# Shaping a minibinder against TerB

The target is TerB, possibly a single domain of it: MLGKLKQKLEGSMNRFKGKTDFLEAVCAAAALVAAADGEIEDAEIKATIQGISSNPVLAGAFPSRQIEQTLEQMFERTKGRAGRMGLYGEIDDIKDDPEMAETVYLTALDISESDGQIEPEEKAVLEKIAAKLGLNPANYDV

The starting binder has 70 residues: SREEKIETIKEIEYLLRIADFFIRSFELAKKMGMNLGMSKKEFEEKYQDYKEMRRQLLEMKDKLEKELAQ

Predicted complex (target, then binder):
Amino acid sequence: MLGKLKQKLEGSMNRFKGKTDFLEAVCAAAALVAAADGEIEDAEIKATIQGISSNPVLAGAFPSRQIEQTLEQMFERTKGRAGRMGLYGEIDDIKDDPEMAETVYLTALDISESDGQIEPEEKAVLEKIAAKLGLNPANYDV
Amino acid sequence: SREEKIETIKEIEYLLRIADFFIRSFELAKKMGMNLGMSKKEFEEKYQDYKEMRRQLLEMKDKLEKELAQ
Repeated sequence: MLGKLKQKLEGSMNRFKGKTDFLEAVCAAAALVAAADGEIEDAEIKATIQGISSNPVLAGAFPSRQIEQTLEQMFERTKGRAGRMGLYGEIDDIKDDPEMAETVYLTALDISESDGQIEPEEKAVLEKIAAKLGLNPANYDV
Repeated sequence: SREEKIETIKEIEYLLRIADFFIRSFELAKKMGMNLGMSKKEFEEKYQDYKEMRRQLLEMKDKLEKELAQ
């Protein structure tokens, strides 16, 4: 019983092990969302990196030091327009892998949520990320 | 053994964090009107599957914790 549940829950994460392009896409999305309302201070960046590094999907696939170093690099890239364009490029690069695309978006969504709410600036960034990944609300009843 | 039960509980707690991540994420995606590239039916089926896996993990954890309390 437990082994079957483990296989179902961990299956995608085992496929992500060592996939640096996936880690870069996730961290790019996380940094874009975290910085969505403007430049954030170093203390807030550090707290955000620690929170993201404890994400069970990322922690299951990559060493924590690698996650932290990647996030630090991506946060630095949020500071300029060219940097942010490059971050959206990292996300776009994995769009043809449906499991990666789903996981990148779900991770960004999880990071954006605060007290059951998503801020308007974060929602705008999430919509751009979804577009880059080819995810949209088509076929969803209102 | 007691040590084996303790390690199994730790593994269950790790798997619960994964299940909770997917459940929370699917709830947020539904709230935003996102189907994650799947039909409404497929979305709901995956969501319920994650919830059932969580229920089973909690049941297994509860059983092991009761055994350790003996």

The binder begins with two helices and their connecting loop set against a mostly helical site. On TerB, Leu2, Leu5, Leu9 and Met13 form a hydrophobic strip bordered by Lys6 and Glu10, and the site continues past Pro56 and Val57 to Leu106, Asp110 and Tyr140.

All structures and binding effects here are computed, so experiments could tell a different story. Below, target residues are marked as TerB's, and all others belong to the binder. Each variant is compared with the working design, the best one so far.

## 1. F21D

Problem: What happens when F21D puts an acid in the first helix?

Solution: A large loss is predicted, and the starting design stays. Phe21 rests against TerB Val57, Leu106, Thr107 and Asp110, whereas the variant cannot be placed reliably. Aspartate probably sacrifices hydrophobic burial while bringing like charges together.

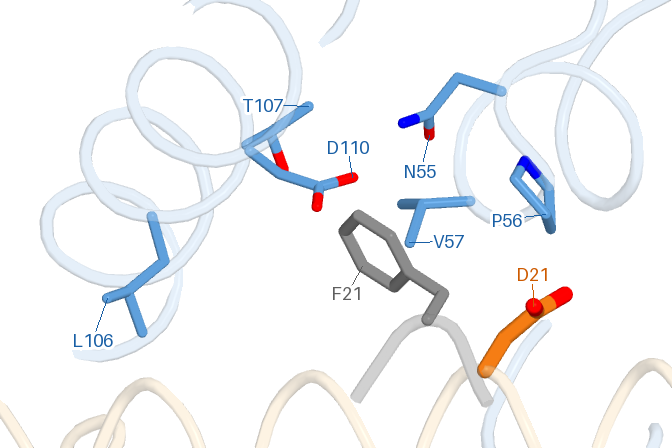
F21D near TerB Val57, Leu106 and Asp110, with the old side chain gray, the new orange and target residues blue. Each close-up shows one of several predicted models, with close polar atoms joined by dashes; the text goes by what most predictions agree on, which may be fewer bonds.

## 2. S25P, L28Y, E65I

Problem: How do S25P, L28Y and E65I fare together?

Solution: They are predicted to improve binding, and all enter the working design. The binder shifts, and position 28 trades TerB Leu109 and Glu113 for TerB Leu106 and Tyr140, plausible partners for an aromatic ring. Pro25 only grazes TerB Leu106, where serine sat, and position 65 stays off the interface. Phe21 moves toward TerB Asn55 and Thr103, while Leu15 gains TerB Leu2. No single substitution can be credited.

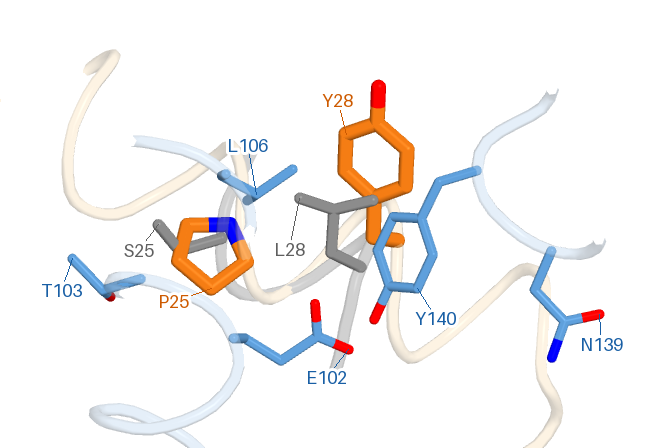
L28Y and S25P, superimposed near TerB Leu106 and Tyr140.

## 3. L15D, L57V, M60L

Problem: What follows from L15D, with L57V and M60L in the second helix?

Solution: Binding is predicted to weaken sharply, so the set is dropped. The original residues together cover TerB Met1, Leu2, Leu5, Lys6 and Leu9; the variant finds no dependable position. Burying aspartate among leucines is a likely cost, though it is not isolated.

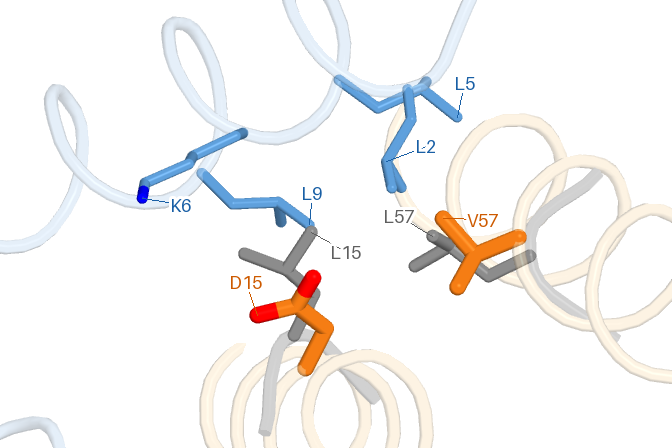
L15D and L57V, superimposed near TerB Leu2, Leu5 and Leu9.

## 4. F26K

Problem: What does F26K do?

Solution: It is expected to hurt, and Phe26 stays. Phenylalanine has no lasting target contact, while lysine forms a salt bridge with TerB Glu102. However, Arg17 loses its packing against TerB Pro56, and Tyr28 against TerB Leu106, which may outweigh the new charge pair.

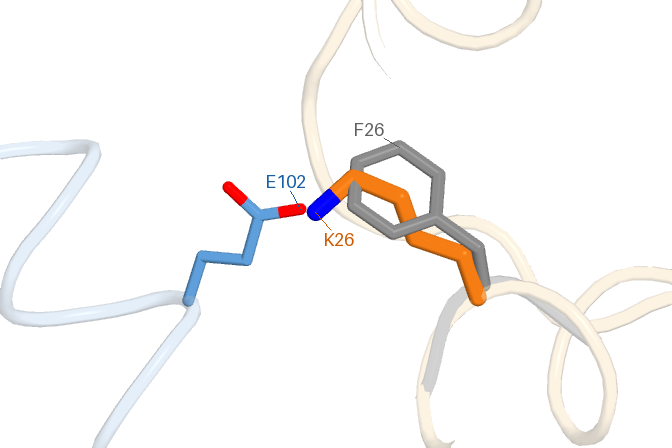
F26K, superimposed beside TerB Glu102.

## 5. I12L, L15Q, P25N

Problem: How does the design respond to I12L, L15Q and P25N?

Solution: Predicted binding is about unchanged, and none is adopted. Leu12 still meets TerB Leu2, and Asn25 settles against TerB Leu106. Gln15 gives up TerB Leu2 and Leu9 but hydrogen-bonds to TerB Glu10, as Tyr14 loses that bond. The binder shifts, and the gains and losses may cancel.

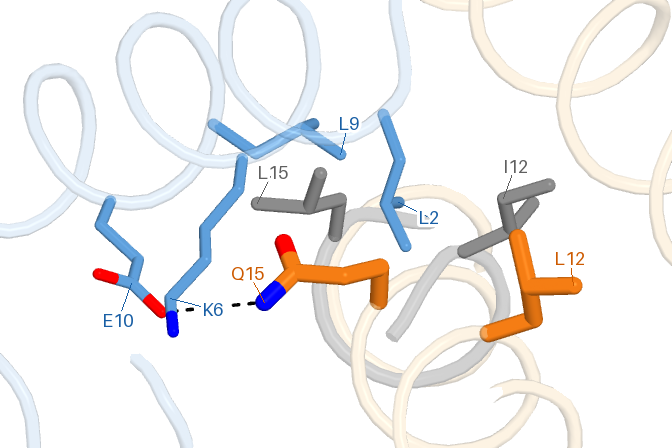
L15Q and I12L near TerB Leu2, Lys6 and Glu10.

## 6. L15M, Y28F, L36T

Problem: What comes of L15M, Y28F and the loop substitution L36T?

Solution: The result is a predicted loss, and the working design stands. Met15 adds TerB Leu5, but Phe28 leaves TerB Leu106 and Tyr140 for TerB Leu109, and Thr36 lets go of TerB Pro98. Tyr14 also loses its hydrogen bond. Any of these losses could contribute.

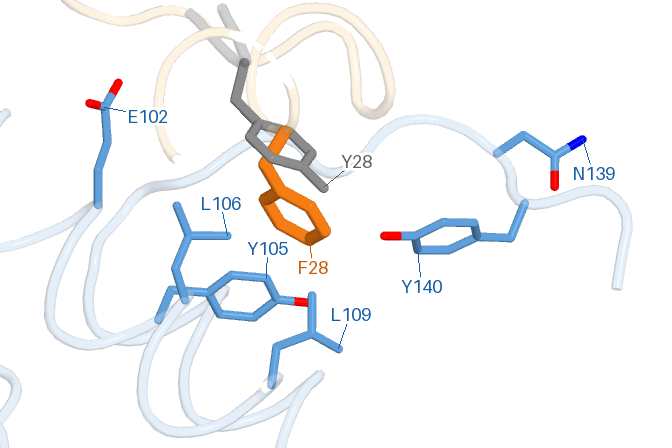
Y28F among TerB Leu106, Leu109 and Tyr140.

## 7. Y50L

Problem: Does Y50L alter binding?

Solution: Little difference is predicted, and Tyr50 is retained. Tyrosine lies against TerB Leu9 and hydrogen-bonds to TerB Ser12, whereas leucine merely brushes the former. Those contacts appear dispensable.

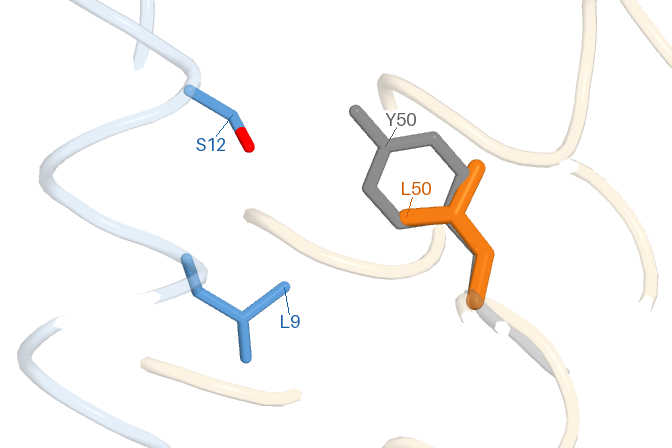
Y50L beside TerB Leu9 and Ser12.

## 8. E11R, L15Y, A29I

Problem: What is the effect of E11R, L15Y and A29I?

Solution: They are predicted to impair binding and are set aside. Tyr15 exchanges TerB Leu2 for a hydrogen bond to TerB Glu10, which Tyr14 loses, and Ile29 presses against TerB Glu102. Arg11 forfeits glutamate's salt bridge to TerB Lys6, making charge reversal one plausible cause.

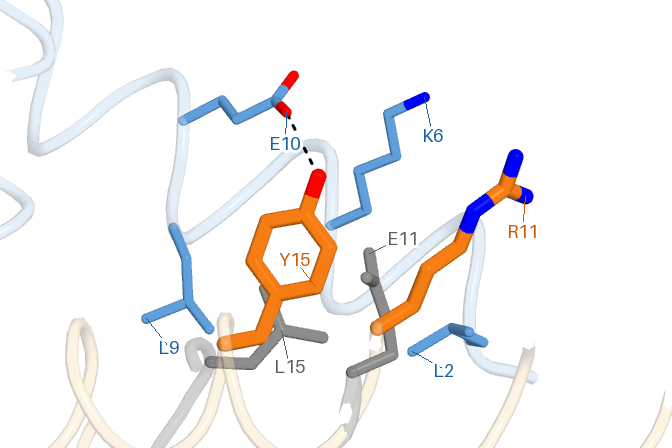
L15Y and E11R near TerB Lys6 and Glu10.

## 9. I18M, Y28F, L57W

Problem: Where do I18M, Y28F and L57W lead?

Solution: By the model, this variant is far less likely to bind, and it is discarded. Ile18 normally nestles among TerB Leu9, Met13, Pro56 and Val57, with Leu57 on TerB Leu5 and Tyr28 by TerB Tyr140. No trustworthy complex emerges afterward. Since all replacements are hydrophobic, shape may be the difficulty.

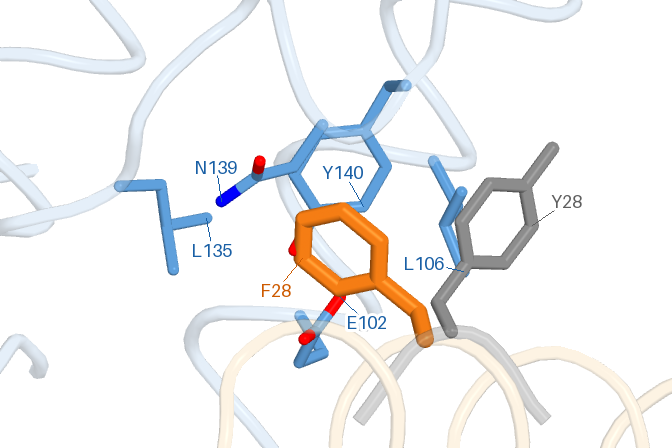
Y28F, superimposed near TerB Leu106 and Tyr140.

## 10. R17A

Problem: What if R17A shortens the side chain to a methyl?

Solution: This is predicted to weaken binding, so Arg17 remains. Alanine still touches TerB Pro56 but cannot supply arginine's hydrogen bond to the TerB Ser54 backbone, probably part of the cost. Phe21 also loses TerB Asn55, and Tyr28 trades TerB Leu106 for TerB Leu135.

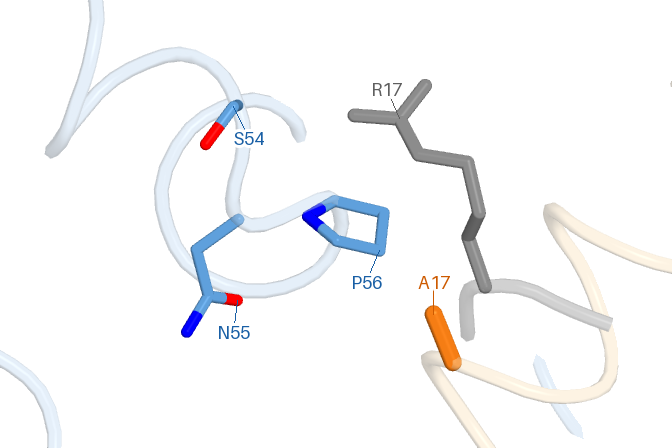
R17A beside TerB Ser54 and Pro56.

## 11. R24N

Problem: How does R24N fare?

Solution: It brings a predicted loss and is not kept. Arginine lies along TerB Leu106 and forms a salt bridge with TerB Asp110. Short, neutral asparagine loses the bridge and most of the packing, suggesting that reach and charge matter here.

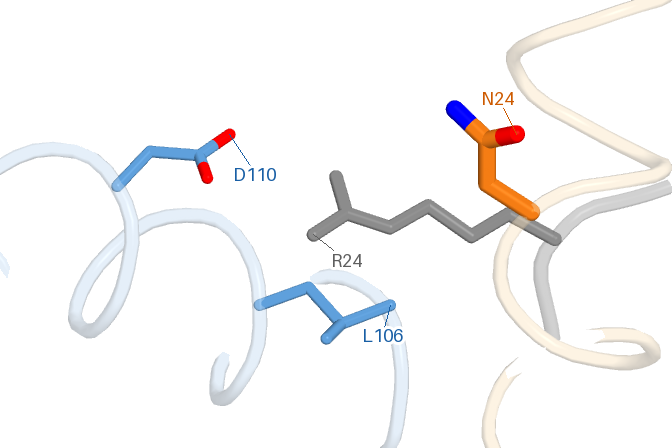
R24N beside TerB Leu106 and Asp110.

## 12. E11F, R24S, M60V

Problem: What do E11F, R24S and M60V do in combination?

Solution: They are expected to hurt severely, and none is retained. The salt bridges to TerB Lys6 and Asp110 both lose their binder partners, and the side chain covering TerB Met1, Leu2 and Leu5 is shortened. The variant's placement is uncertain, and these possible costs cannot be separated.

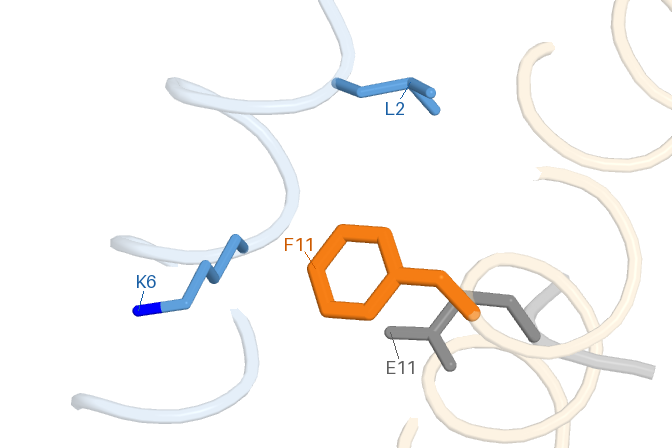
E11F near TerB Leu2 and Lys6.

## 13. Y14N, F21Y, A29T

Problem: What results from Y14N, F21Y and A29T?

Solution: A large predicted loss rules them out. In the working design, Tyr14 hydrogen-bonds to TerB Glu10 and touches TerB Pro56, Phe21 sits among TerB Phe16, Asn55, Val57 and Thr103, and Ala29 contributes little contact. Removing one ring or adding a hydroxyl to the other could disrupt packing, but there is no reliable structure to check.

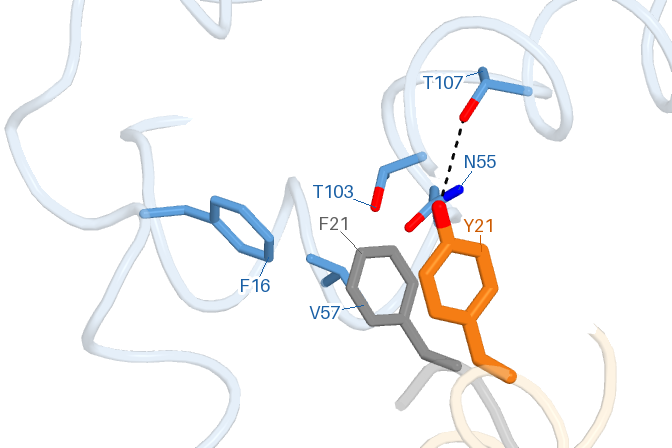
F21Y among TerB Phe16, Val57 and Thr103.

## 14. Y28D

Problem: What does Y28D change?

Solution: It is predicted to impair binding greatly, so Tyr28 stays. Aspartate keeps contact with TerB Leu106 but loses TerB Tyr140 and sits close to TerB Asp110. Charge repulsion probably compounds the loss of aromatic packing.

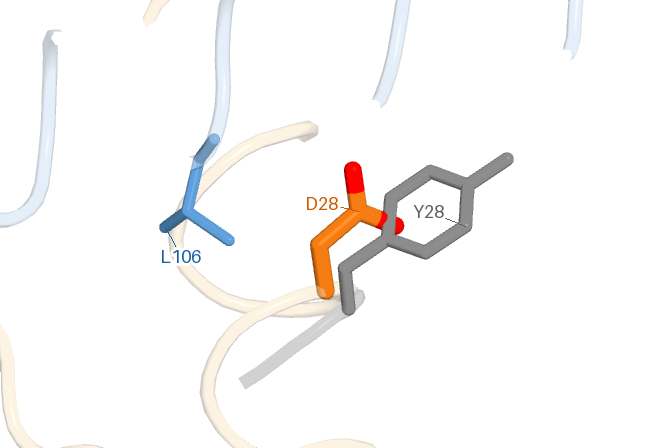
Y28D, superimposed beside TerB Leu106.

## 15. Y14L, L36I, L57N

Problem: How do Y14L, L36I and L57N affect the complex?

Solution: Binding becomes much less likely, by the model, and the working design holds. The original residues contact TerB Glu10, Pro98 and Leu5, respectively; the variant has no convincing placement. Leu14 lacks a hydrogen-bonding hydroxyl, and Asn57 brings polarity to a hydrophobic contact, so either may contribute.

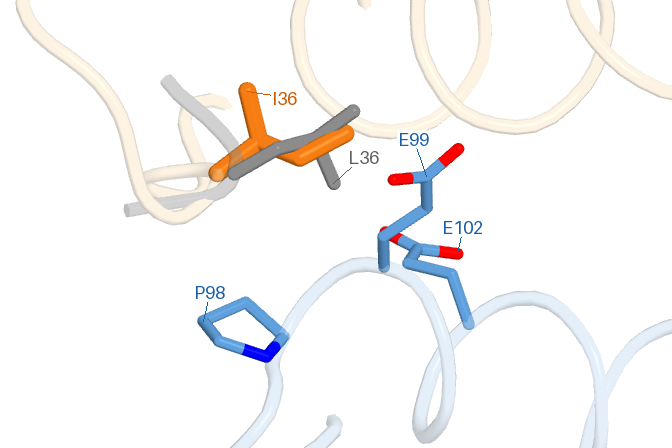
L36I, superimposed near TerB Pro98.

## 16. E13K, M32Q, Q56M

Problem: What follows from E13K, M32Q and Q56M?

Solution: A gain is predicted, and all three join the working design. Where Met32 simply touched TerB Asn139, glutamine's amide hydrogen-bonds to TerB Glu102, Asn139 and Tyr140. Met56 keeps TerB Leu5 and adds TerB Met1, while position 13 makes no lasting contact. Both interface substitutions seem chemically well matched, though neither is isolated here.

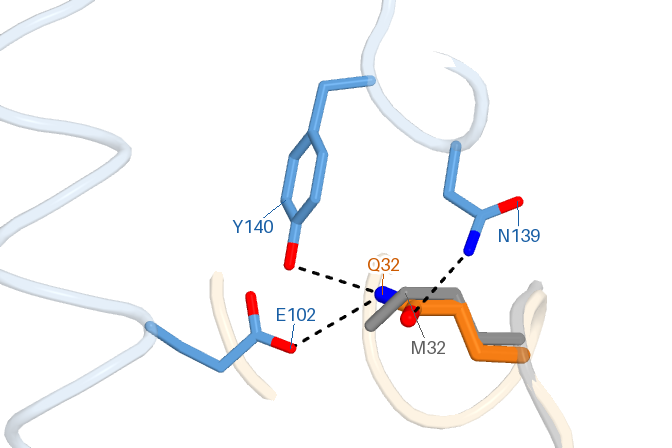
M32Q near TerB Glu102, Asn139 and Tyr140.

## 17. K61L

Problem: Does K61L make a difference?

Solution: It is predicted to strengthen binding and is carried forward. Neither side chain steadily touches the target, although neighbouring Met60 gains contact with TerB Leu5. The effect may be indirect; the contacts do not fully explain it.

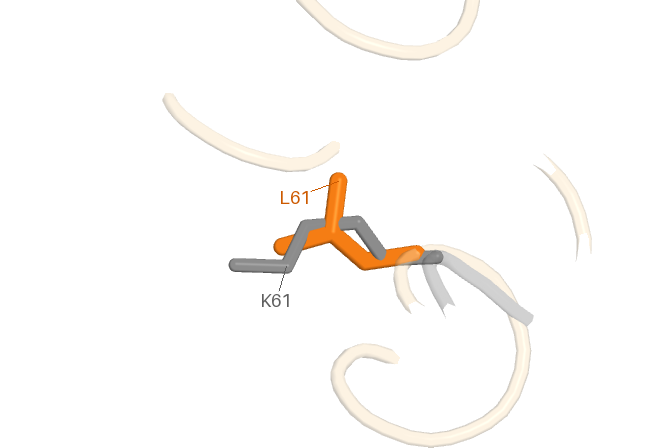
K61L, with no target residue near enough to draw.

## 18. K31R, Q32Y, M34W

Problem: What happens with K31R, Q32Y and M34W?

Solution: They are expected to hurt and are left out. Arg31 gains a salt bridge to TerB Asp141, and Trp34 reaches TerB Pro98 and Leu135. Yet Tyr32 lacks glutamine's hydrogen bond to TerB Asn139, and Leu36 loses TerB Pro98. The bulkier residues may displace more useful contacts.

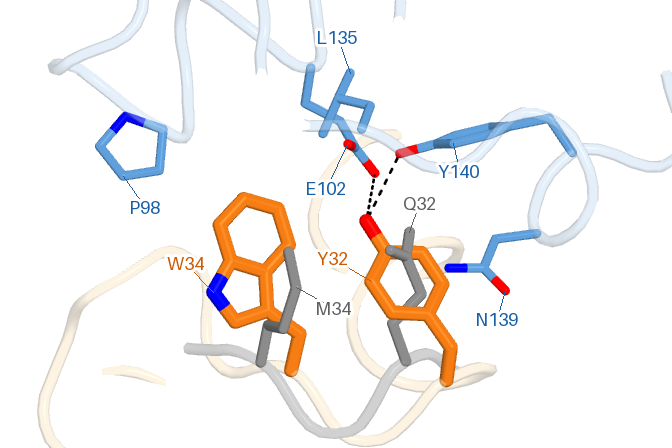
Q32Y and M34W near TerB Pro98, Leu135 and Asn139.

## 19. M56E

Problem: How does the design respond to M56E?

Solution: Predicted binding stays about level, and Met56 is retained. Glutamate keeps TerB Leu5 but loses TerB Met1, while Met60 loses TerB Leu5. Position 56 therefore seems tolerant of charge.

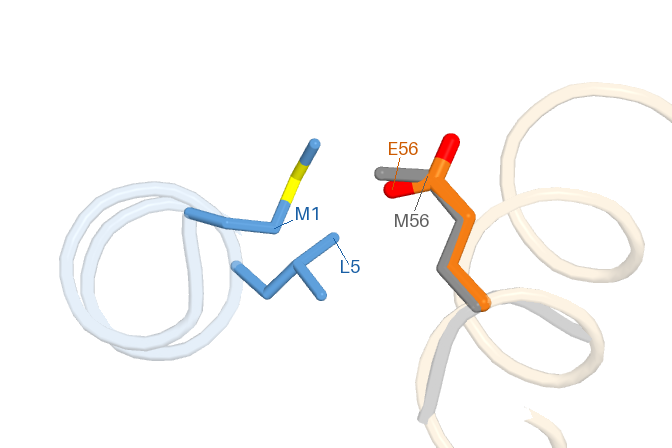
M56E beside TerB Met1 and Leu5.

## What TerB wants from a binder

The best design is variant 17, which carries E13K, S25P, L28Y, M32Q, Q56M, K61L and E65I. It shows a large predicted gain over the start, with a confidently modelled interface.

Its sequence is: SREEKIETIKEIKYLLRIADFFIRPFEYAKKQGMNLGMSKKEFEEKYQDYKEMRRMLLEMLDKLIKELAQ

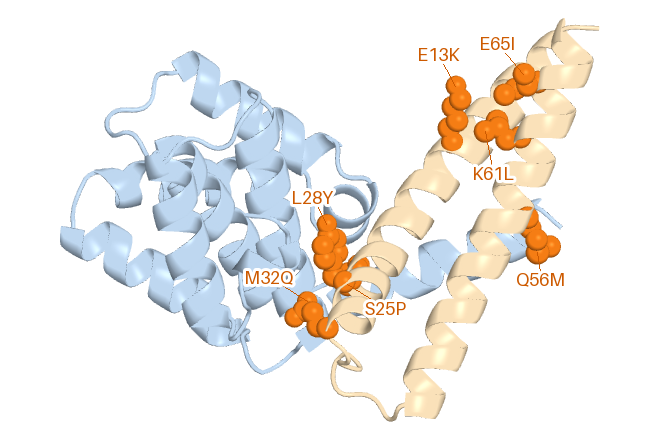
The final complex, with TerB pale blue, the binder pale orange and side chains that differ from the start as orange spheres.

The predictions favor a hydrophobic face edged with polar partners. Single substitutions give the clearest support for an aromatic Phe21 by TerB Val57, Tyr28 against TerB Leu106 and Tyr140, and long arginines at 17 and 24 reaching the TerB Ser54 backbone and TerB Asp110.

Combined substitutions suggest, less firmly, keeping nonpolar Leu15, Ile18, Leu57 and Met60 along TerB's hydrophobic strip, although glutamine at 15 is tolerated in one combination. They also favor acidic Glu11 beside TerB Lys6, and hydrogen bonds from Tyr14 to TerB Glu10 and from Gln32 to TerB Asn139 and Tyr140. Positions 50 and 56 appear more forgiving.

The predictions argue against aspartate at 21 or 28, and probably at 15, and against adding salt bridges or bulk at the expense of existing packing.